Student: The target is V-type sodium ATPase subunit E from Enterococcus: MPIDKIITQINETAQLERASFEEMKRKEIDQKFEVKKWQIEADFQKEKASKLEEIERSYRQLRNKQKMQVKQEILNAKQEVLQRLFTEATLQLENEPKEEQLALMKQMIQTLPINGTARLIPGEKSADILTPAVIAEWNEELPFELIREDFTEKAQAGLIIDDAGIQYNFLFSHLIKEIQETMSAEIAKELFD

The starting minibinder is: SNLQEALDRMLADPGNKPFNDYVDALTQLILAYIDGRSSRREVRRRFMNLIRALKRVFAELES

Predicted complex (target, then binder):
């Protein structure tokens, strides 16, 4: 019967067209999937590289900070040693025999450009050795006259000479501080650079 | 710090000649400075020699 064959051919043609359309859609989906996959993989590698670079920068910054902290601690310890040396030397001067301390103080003042009379202000720690008898002896030998004040420089050894408002500071702590300040740049260059 | 600990041991030992020698040397430099007629260049030279000797002590303690 010819109608049965015509219906069969119509159905087969429709199925072939559907199968061709489905194949085309499947290929289209597969291509979109591969493009999306490569895009995701590229984005992941880019993000991974960015994260690694960030971690590397963070680690470098932390390591540099730690190196600077260690360097600063060493510098502080060296400065503390120097301060201890100056402090101990000051104490050693203050504990020298009284006769040697008097000789040192006299040597410091004997060349001062003073005409007439000047005031002597003793350090508290030196007041008991800068007696009227000592000052009288010095006045016999010096080209000027000293008059001792009744007040002292608290917690100090040595003396101050005041010539009409011009002060010559011979306190032991002041002399040591002057040396430290005079030499500070050279000390820093040698020990810390 | 290892340097601070080594220093504290030096100072706690009353027979520690290296530290006491540096104190004595510094005291003599202060006396020479106070002398008034001592060359400032000579005092500075002696002081910097003391500092260089101290630098060597620091290097030995750090190693």
């Amino acid at each position: 019967m010819p109608i049965d064959k015509i219906i069969t051919q119509i159905n087969e043609t429709a199925q072939l067209e559907r199968a061709s359309f489905e194949e085309m859609k499947r290929k289209e989906i597969d291509q979109k999937f591969e493009v999306k996959k490569w895009q995701i993989e590229a984005d992941f590698q880019k993000e991974k590289a960015s994260k690694l670079e960030e971690i590397e920068r963070s680690y470098r910054q932390l390591r540099n900070k730690q190196k600077m902290q260690v360097k600063q601690e060493i510098l502080n310890a060296k400065q503390e040693v120097l301060q201890r040396l100056f402090t101990e030397a000051t104490l050693q001067l203050e504990n020298e025999p009284k006769e040697e301390q008097l000789a040192l103080m006299k040597q410091m003042i004997q060349t001062l450009p003073i005409n007439g009379t000047a005031r002597l202000i003793p350090g508290e720690k030196s007041a008991d050795i800068l007696t009227p008898a000592v000052i009288a002896e010095w006045n016999e030998e010096l080209p000027f006259e000293l008059i001792r004040e009744d007040f002292t420089e608290k917690a100090q050894a040595g003396l101050i000479i005041d010539d009409a408002g011009i002060q010559y500071n011979f306190l032991f702590s002041h002399l040591i501080k002057e040396i430290q300040e005079t030499m500070s740049a050279e000390i820093a260059k040698e020990l810390f650079d | 710090s290892n340097l601070q600990e080594a220093l504290d041991r030096m100072l706690a030992d009353p027979g520690n000649k290296p530290f006491n020698d540096y104190v004595d040397a510094l005291t003599q430099l202060i006396l020479a400075y106070i002398d008034g007629r001592s060359s400032r260049r000579e005092v500075r030279r002696r002081f910097m020699n003391l500092i260089r000797a101290l630098k060597r002590v620091f290097a030995e303690l750090e190693s």

Tutor: All structures and binding effects discussed here are computed, not measured.

Student: In binder helix 2, Asp24 hydrogen-bonds to target Gln92, and Ile34 rests against target Leu104, Met108 and Leu175. How does D24R+I34R affect the bound state?

Tutor: It is predicted to be greatly destabilised, so the starting design remains the incumbent. Arg24 makes a backbone hydrogen bond to target Gln92. Arg34 meets target Phe170 and Leu175 and pairs with Glu178, but leaves Leu104 and Met108. A charge may suit that greasy patch poorly, though either substitution could be responsible.

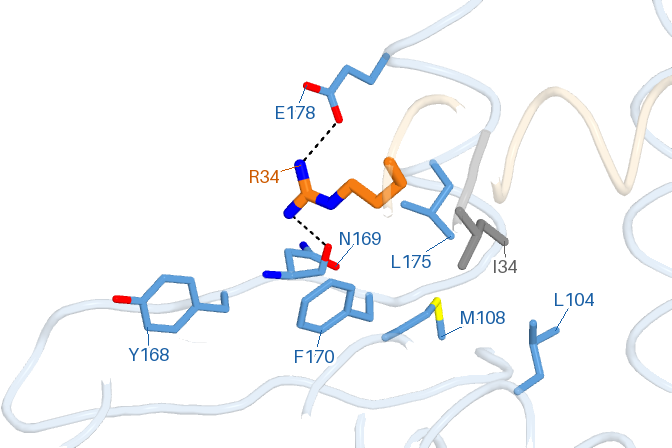
I34R, with the old side chain gray, the new one orange, and target residues, including Leu104, Met108, Phe170, Leu175 and Glu178, blue. These views use one predicted model apiece and draw its polar contacts as dashes; the discussion ignores those that don't recur across predictions.

Student: Binder Tyr33, in helix 2, leans on target Ile179. Does Y33N damage binding?

Tutor: It doesn't; predicted binding is stable, and the incumbent stays. Asn33 has no lasting target contact, while binder Phe47 picks up Ile179, which may compensate for the missing ring.

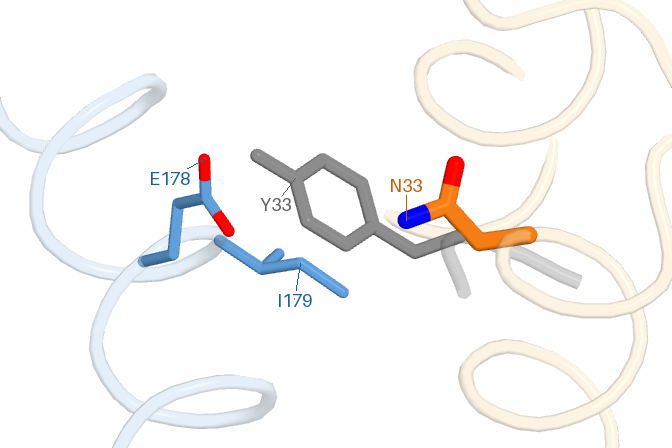
Y33N beside target Glu178 and Ile179.

Student: Binder loop residue Asp35 hydrogen-bonds to target Gln107. Would the D35E variant bind weaker than the incumbent, or stronger?

Tutor: Probably neither; they are modelled as roughly equal, so Asp35 stays. Glu35 touches the same glutamine and makes a backbone hydrogen bond to it, suggesting either acid serves.

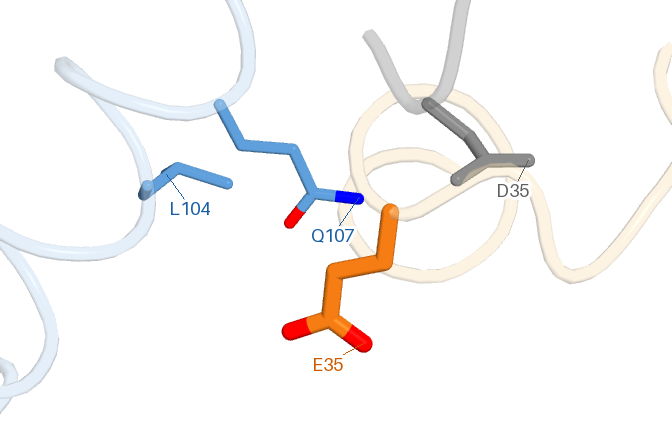
D35E beside target Leu104 and Gln107.

Student: Thr27, in binder helix 2, hydrogen-bonds to target Gln92 and touches Leu93. How would you characterise the impact of T27V?

Tutor: The modelled bound state is stabilised, and this variant becomes the incumbent. Val27 gives up the hydrogen bond but contacts target Ala89 as well as Gln92 and Leu93, and binder Val23 gains target Leu85 and Ala89. A methyl in place of the hydroxyl probably suits this largely nonpolar surface.

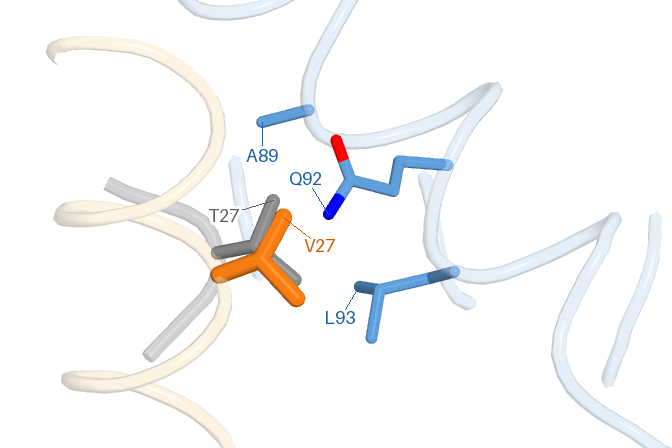
T27V beside target Ala89, Gln92 and Leu93.

Student: In binder helix 3, Phe47 contacts target Phe86, Ile179, Met183 and Ile187, while Met48 contacts target Met183, Glu186 and Glu190. Assess whether F47L+M48L damages binding.

Tutor: It does; predicted binding suffers badly. Leu47 retains only target Met183, and Leu48 keeps Met183 and Glu186. Binder Lys55 also loses its salt bridge to target Glu190. The leucines probably lack the reach to cover this surface, though their effects cannot be separated.

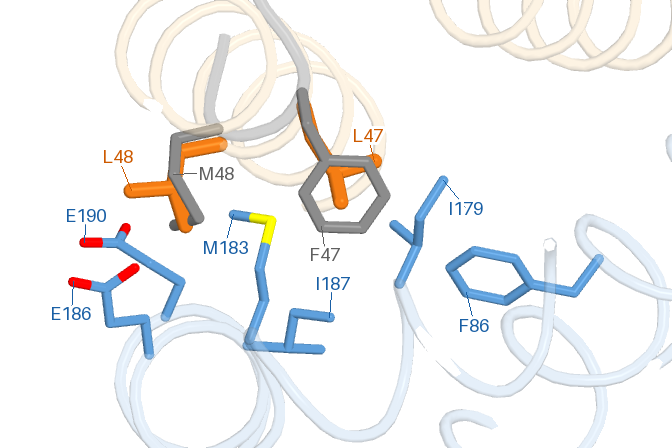
F47L+M48L beside target Phe86, Ile179, Met183, Glu186, Ile187 and Glu190.

Student: Pro18, in binder helix 2, has no consistent target contact. Would P18A bind weaker or stronger?

Tutor: Weaker, the prediction suggests. Ala18 makes no lasting contact either. Elsewhere, binder Leu26 loses target Leu85, while binder Lys55 gains a hydrogen bond to the backbone of target Glu190. These contacts don't clearly explain the decline.

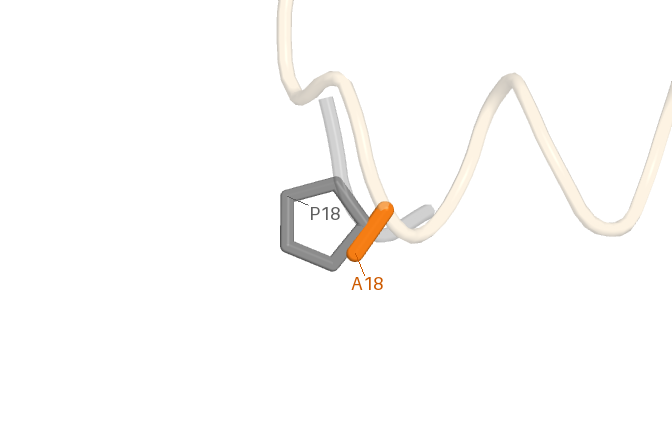
P18A, with no target residue close enough to draw.

Student: Binder Met48 lies against target Met183, Glu186 and Glu190. What does M48E do to the bound state?

Tutor: It is strongly destabilised in the model. Glu48 holds none of those contacts, and binder Phe47 loses target Phe86 and Ile179. In this pose, the two target glutamates may repel the new acid.

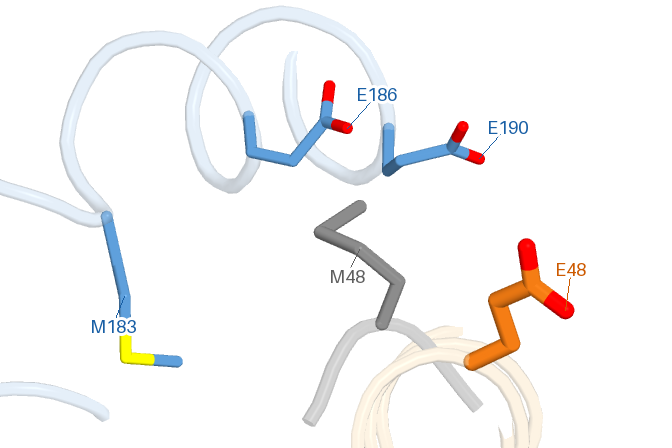
M48E beside target Met183, Glu186 and Glu190.

Student: Ile30, in binder helix 2, touches target Ile176 and Ile179; Phe58, in helix 3, touches target Lys78, Val81 and Leu191. Does I30A+F58L harm binding?

Tutor: It does; predicted binding suffers severely, and the binder cannot be placed reliably. Shrinking two hydrophobic side chains probably removes too much packing, though neither can be blamed alone.

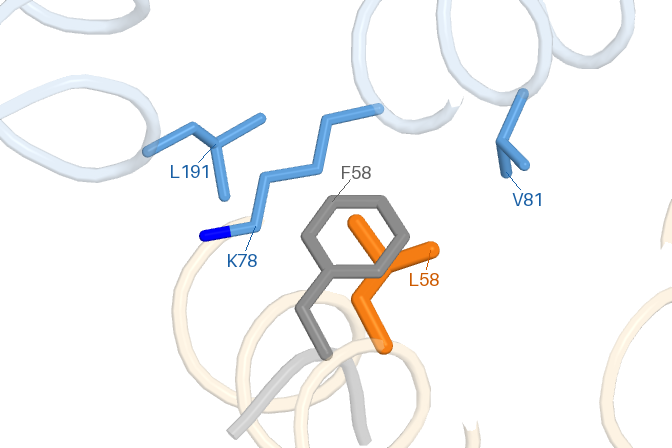
F58L beside target Lys78, Val81 and Leu191.

Student: Binder Pro18 still lacks a target partner, and Met48 still meets target Met183, Glu186 and Glu190. Would P18A+M48E bind weaker than the incumbent, or stronger?

Tutor: Much stronger, by prediction, although each substitution hurt alone. This variant, retaining Val27, becomes the incumbent. Neither new residue steadily touches the target, but the pose shifts. In binder helix 1, Leu3 gains target Lys78 and Val81, and Gln4 gains a backbone hydrogen bond to target Arg84. The new seating may supply the benefit; the contacts don't explain why the pair produces it.

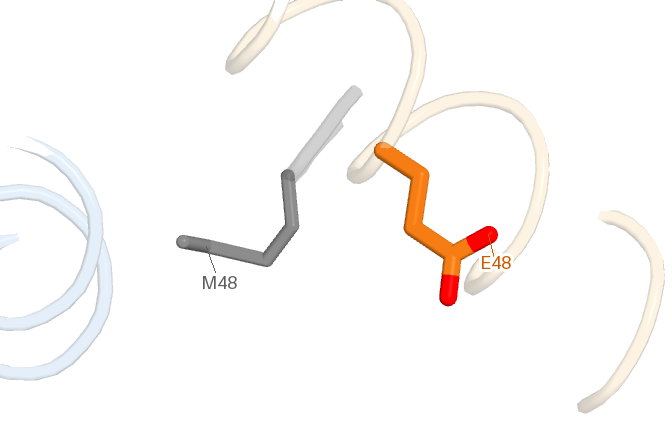
M48E, with the old binder laid onto the new pose and no target residue close enough to draw.

Student: Binder Tyr33 now lies against target Glu178, Ile179 and Met183. What is the impact of Y33V on the bound state?

Tutor: It is essentially unaltered in the prediction, so Tyr33 stays. Val33 only grazes target Ile179 and Met183. As with asparagine earlier, the ring appears dispensable.

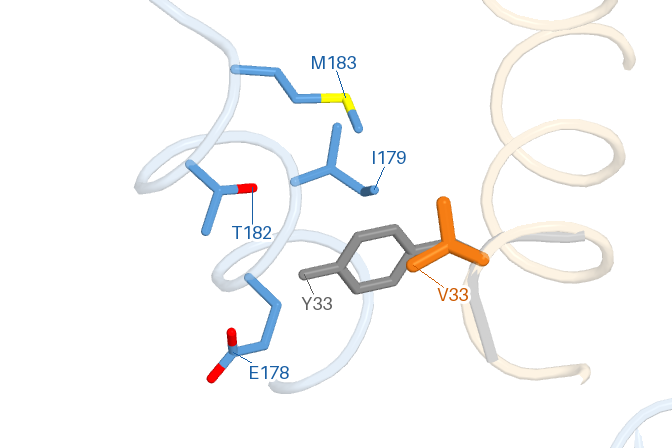
Y33V beside target Glu178, Ile179, Thr182 and Met183.

Student: Leu7, in binder helix 1, contacts target Arg84 and Leu85, while Leu61, in helix 3, brushes target Val81. Assess whether L7Y+L61F damages binding.

Tutor: It does; computed binding falls sharply, with no dependable pose from which to read contacts. One or both aromatic rings may be too bulky to sit against this target helix.

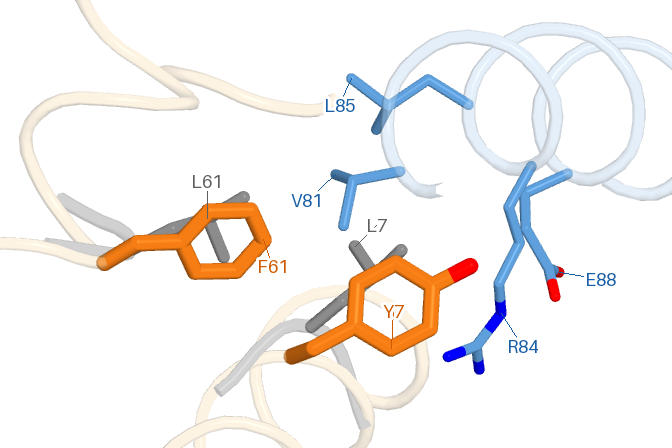
L7Y+L61F laid onto the earlier pose, beside target Val81, Arg84, Leu85 and Glu88.

Student: In binder helix 3, Ile51 meets target Ile187 and Glu190, and Leu54 meets target Leu82 and Leu191. Would I51W+L54W bind weaker or stronger?

Tutor: Far weaker, most likely, and the predicted placement is uncertain. Tryptophan is much larger than either original residue, so the pair plausibly overfills the space between the helices.

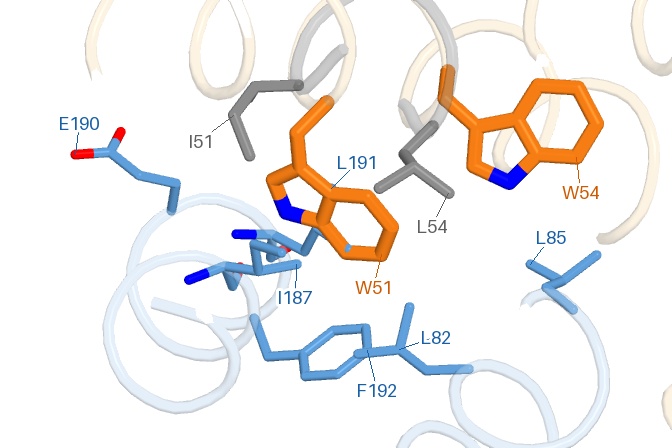
I51W+L54W laid onto the earlier pose, beside target residues including Leu82, Ile187, Glu190 and Leu191.

Student: Leu50, in binder helix 3, only just reaches target Ile187. How would you characterise the effect of L50M?

Tutor: The computed bound state is about the same, and the incumbent stays. Met50 settles against target Ile187, but binder Tyr22 loses its hydrogen bond to the backbone of target Phe86. Gains and losses may cancel.

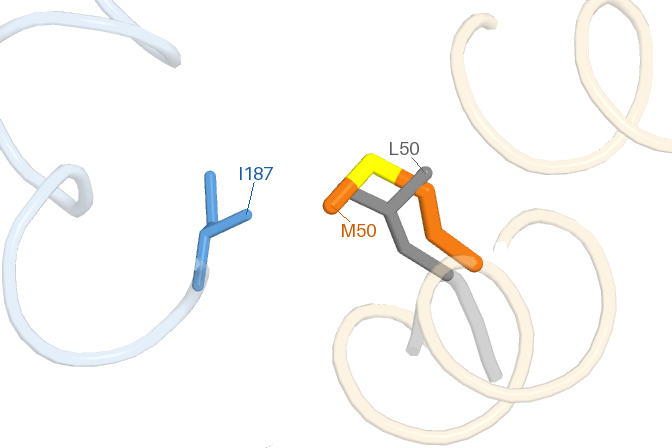
L50M beside target Ile187.

Student: Binder Ala18 has no regular target partner, and Leu50 skims target Ile187. Does A18P+L50F damage binding?

Tutor: It doesn't; predicted binding holds steady, and the incumbent is kept. Pro18 makes no lasting contact, while Phe50 reaches target Phe86 and Ile187. Both substitutions may be neutral here, or the added packing may offset a cost of restoring proline.

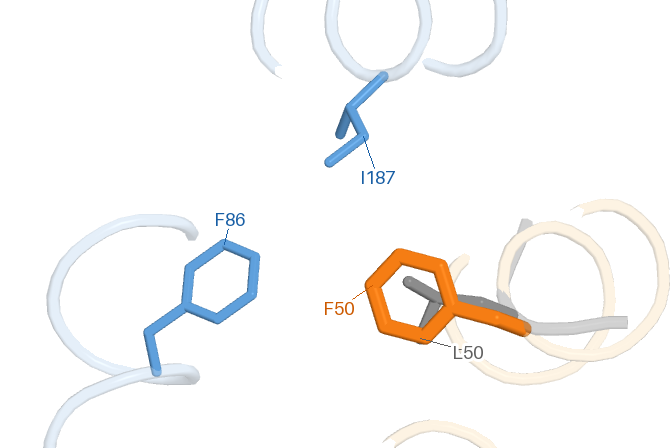
L50F beside target Phe86 and Ile187.

Student: Gln4, in binder helix 1, makes backbone and side-chain hydrogen bonds to target Arg84. Would Q4L bind weaker or stronger?

Tutor: Much weaker, according to the model. Leu4 touches target Glu73 instead, and binder Leu3 loses target Ala77, Lys78 and Val81. Leucine's side chain cannot hydrogen-bond, so a polar link that positions helix 1 is probably lost.

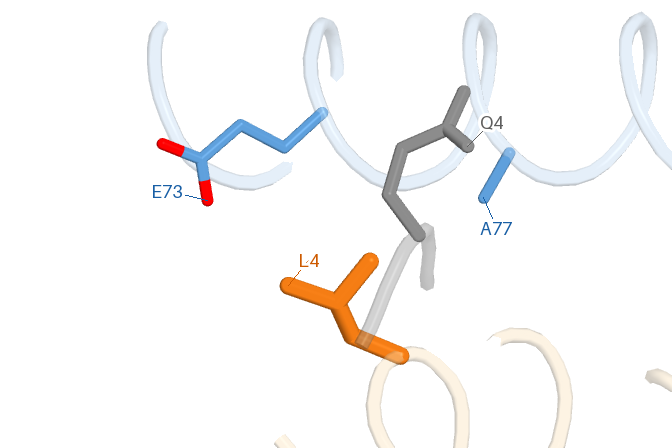
Q4L, with the old binder laid onto the new pose, beside target Glu73 and Ala77.

Student: Lys55, in binder helix 3, lightly touches target Glu190 and Leu191. How does K55N affect the bound state?

Tutor: It is predicted to be heavily destabilised. Asn55 hydrogen-bonds to target Lys78 and contacts Leu191, but the binder shifts, and its Leu3 leaves target Ala77, Lys78 and Val81. Lysine's length or positive charge near target Glu190 may help maintain the pose despite little direct contact.

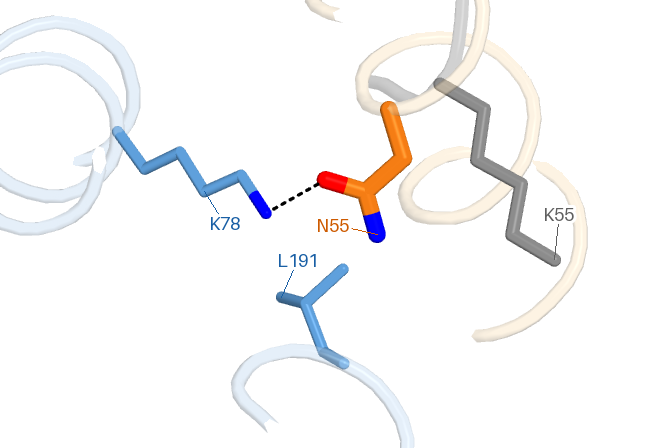
K55N, with the old binder laid onto the new pose, beside target Lys78 and Leu191.

Student: Which design is best overall?

Tutor: P18A+T27V+M48E, which has a confidently modelled interface and is predicted to bind far better than the start: SNLQEALDRMLADPGNKAFNDYVDALVQLILAYIDGRSSRREVRRRFENLIRALKRVFAELES

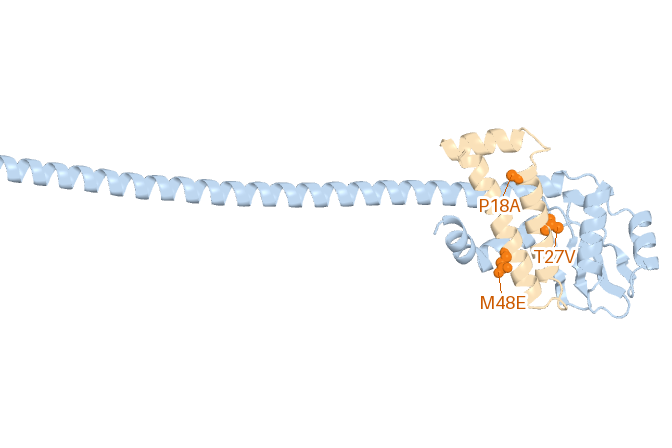
The final complex, with the target pale blue, the binder pale orange, and the P18A+T27V+M48E side chains as orange spheres.

Student: What does this target want from a binder?

Tutor: The predictions favour a broad hydrophobic face with well-placed polar partners. On binder helix 2, Val27 meets target Leu93, Leu26 and Ile30 cover target Ile176 and Ile179, and Leu31 and Ile34 meet target Met108. On helix 3, they favour aromatic Phe47 against target Met183 and Ile187, aromatic Phe58 against target Val81 and Leu191, and medium-sized aliphatic Ile51 and Leu54 between them. Much of this rests on contacts and paired substitutions, so individual contributions are uncertain.

On helix 1, the favoured pose has Leu3 and Leu7 lying along the target helix, with Gln4 and Asp8 engaging target Arg84. Elsewhere, binder Arg44 and Glu62 form salt bridges with target Glu186 and Lys78 respectively, and binder Lys55 is worth keeping. Binder positions 33, 35 and 50 tolerate the substitutions tried.

The predictions disfavour shrinking the main hydrophobic residues together, crowding in pairs of larger rings, putting arginines at both 24 and 34, or replacing Gln4 with leucine. They also favour judging substitutions in context: Ala18 and Glu48 each weaken predicted binding alone, yet greatly strengthen it when introduced together.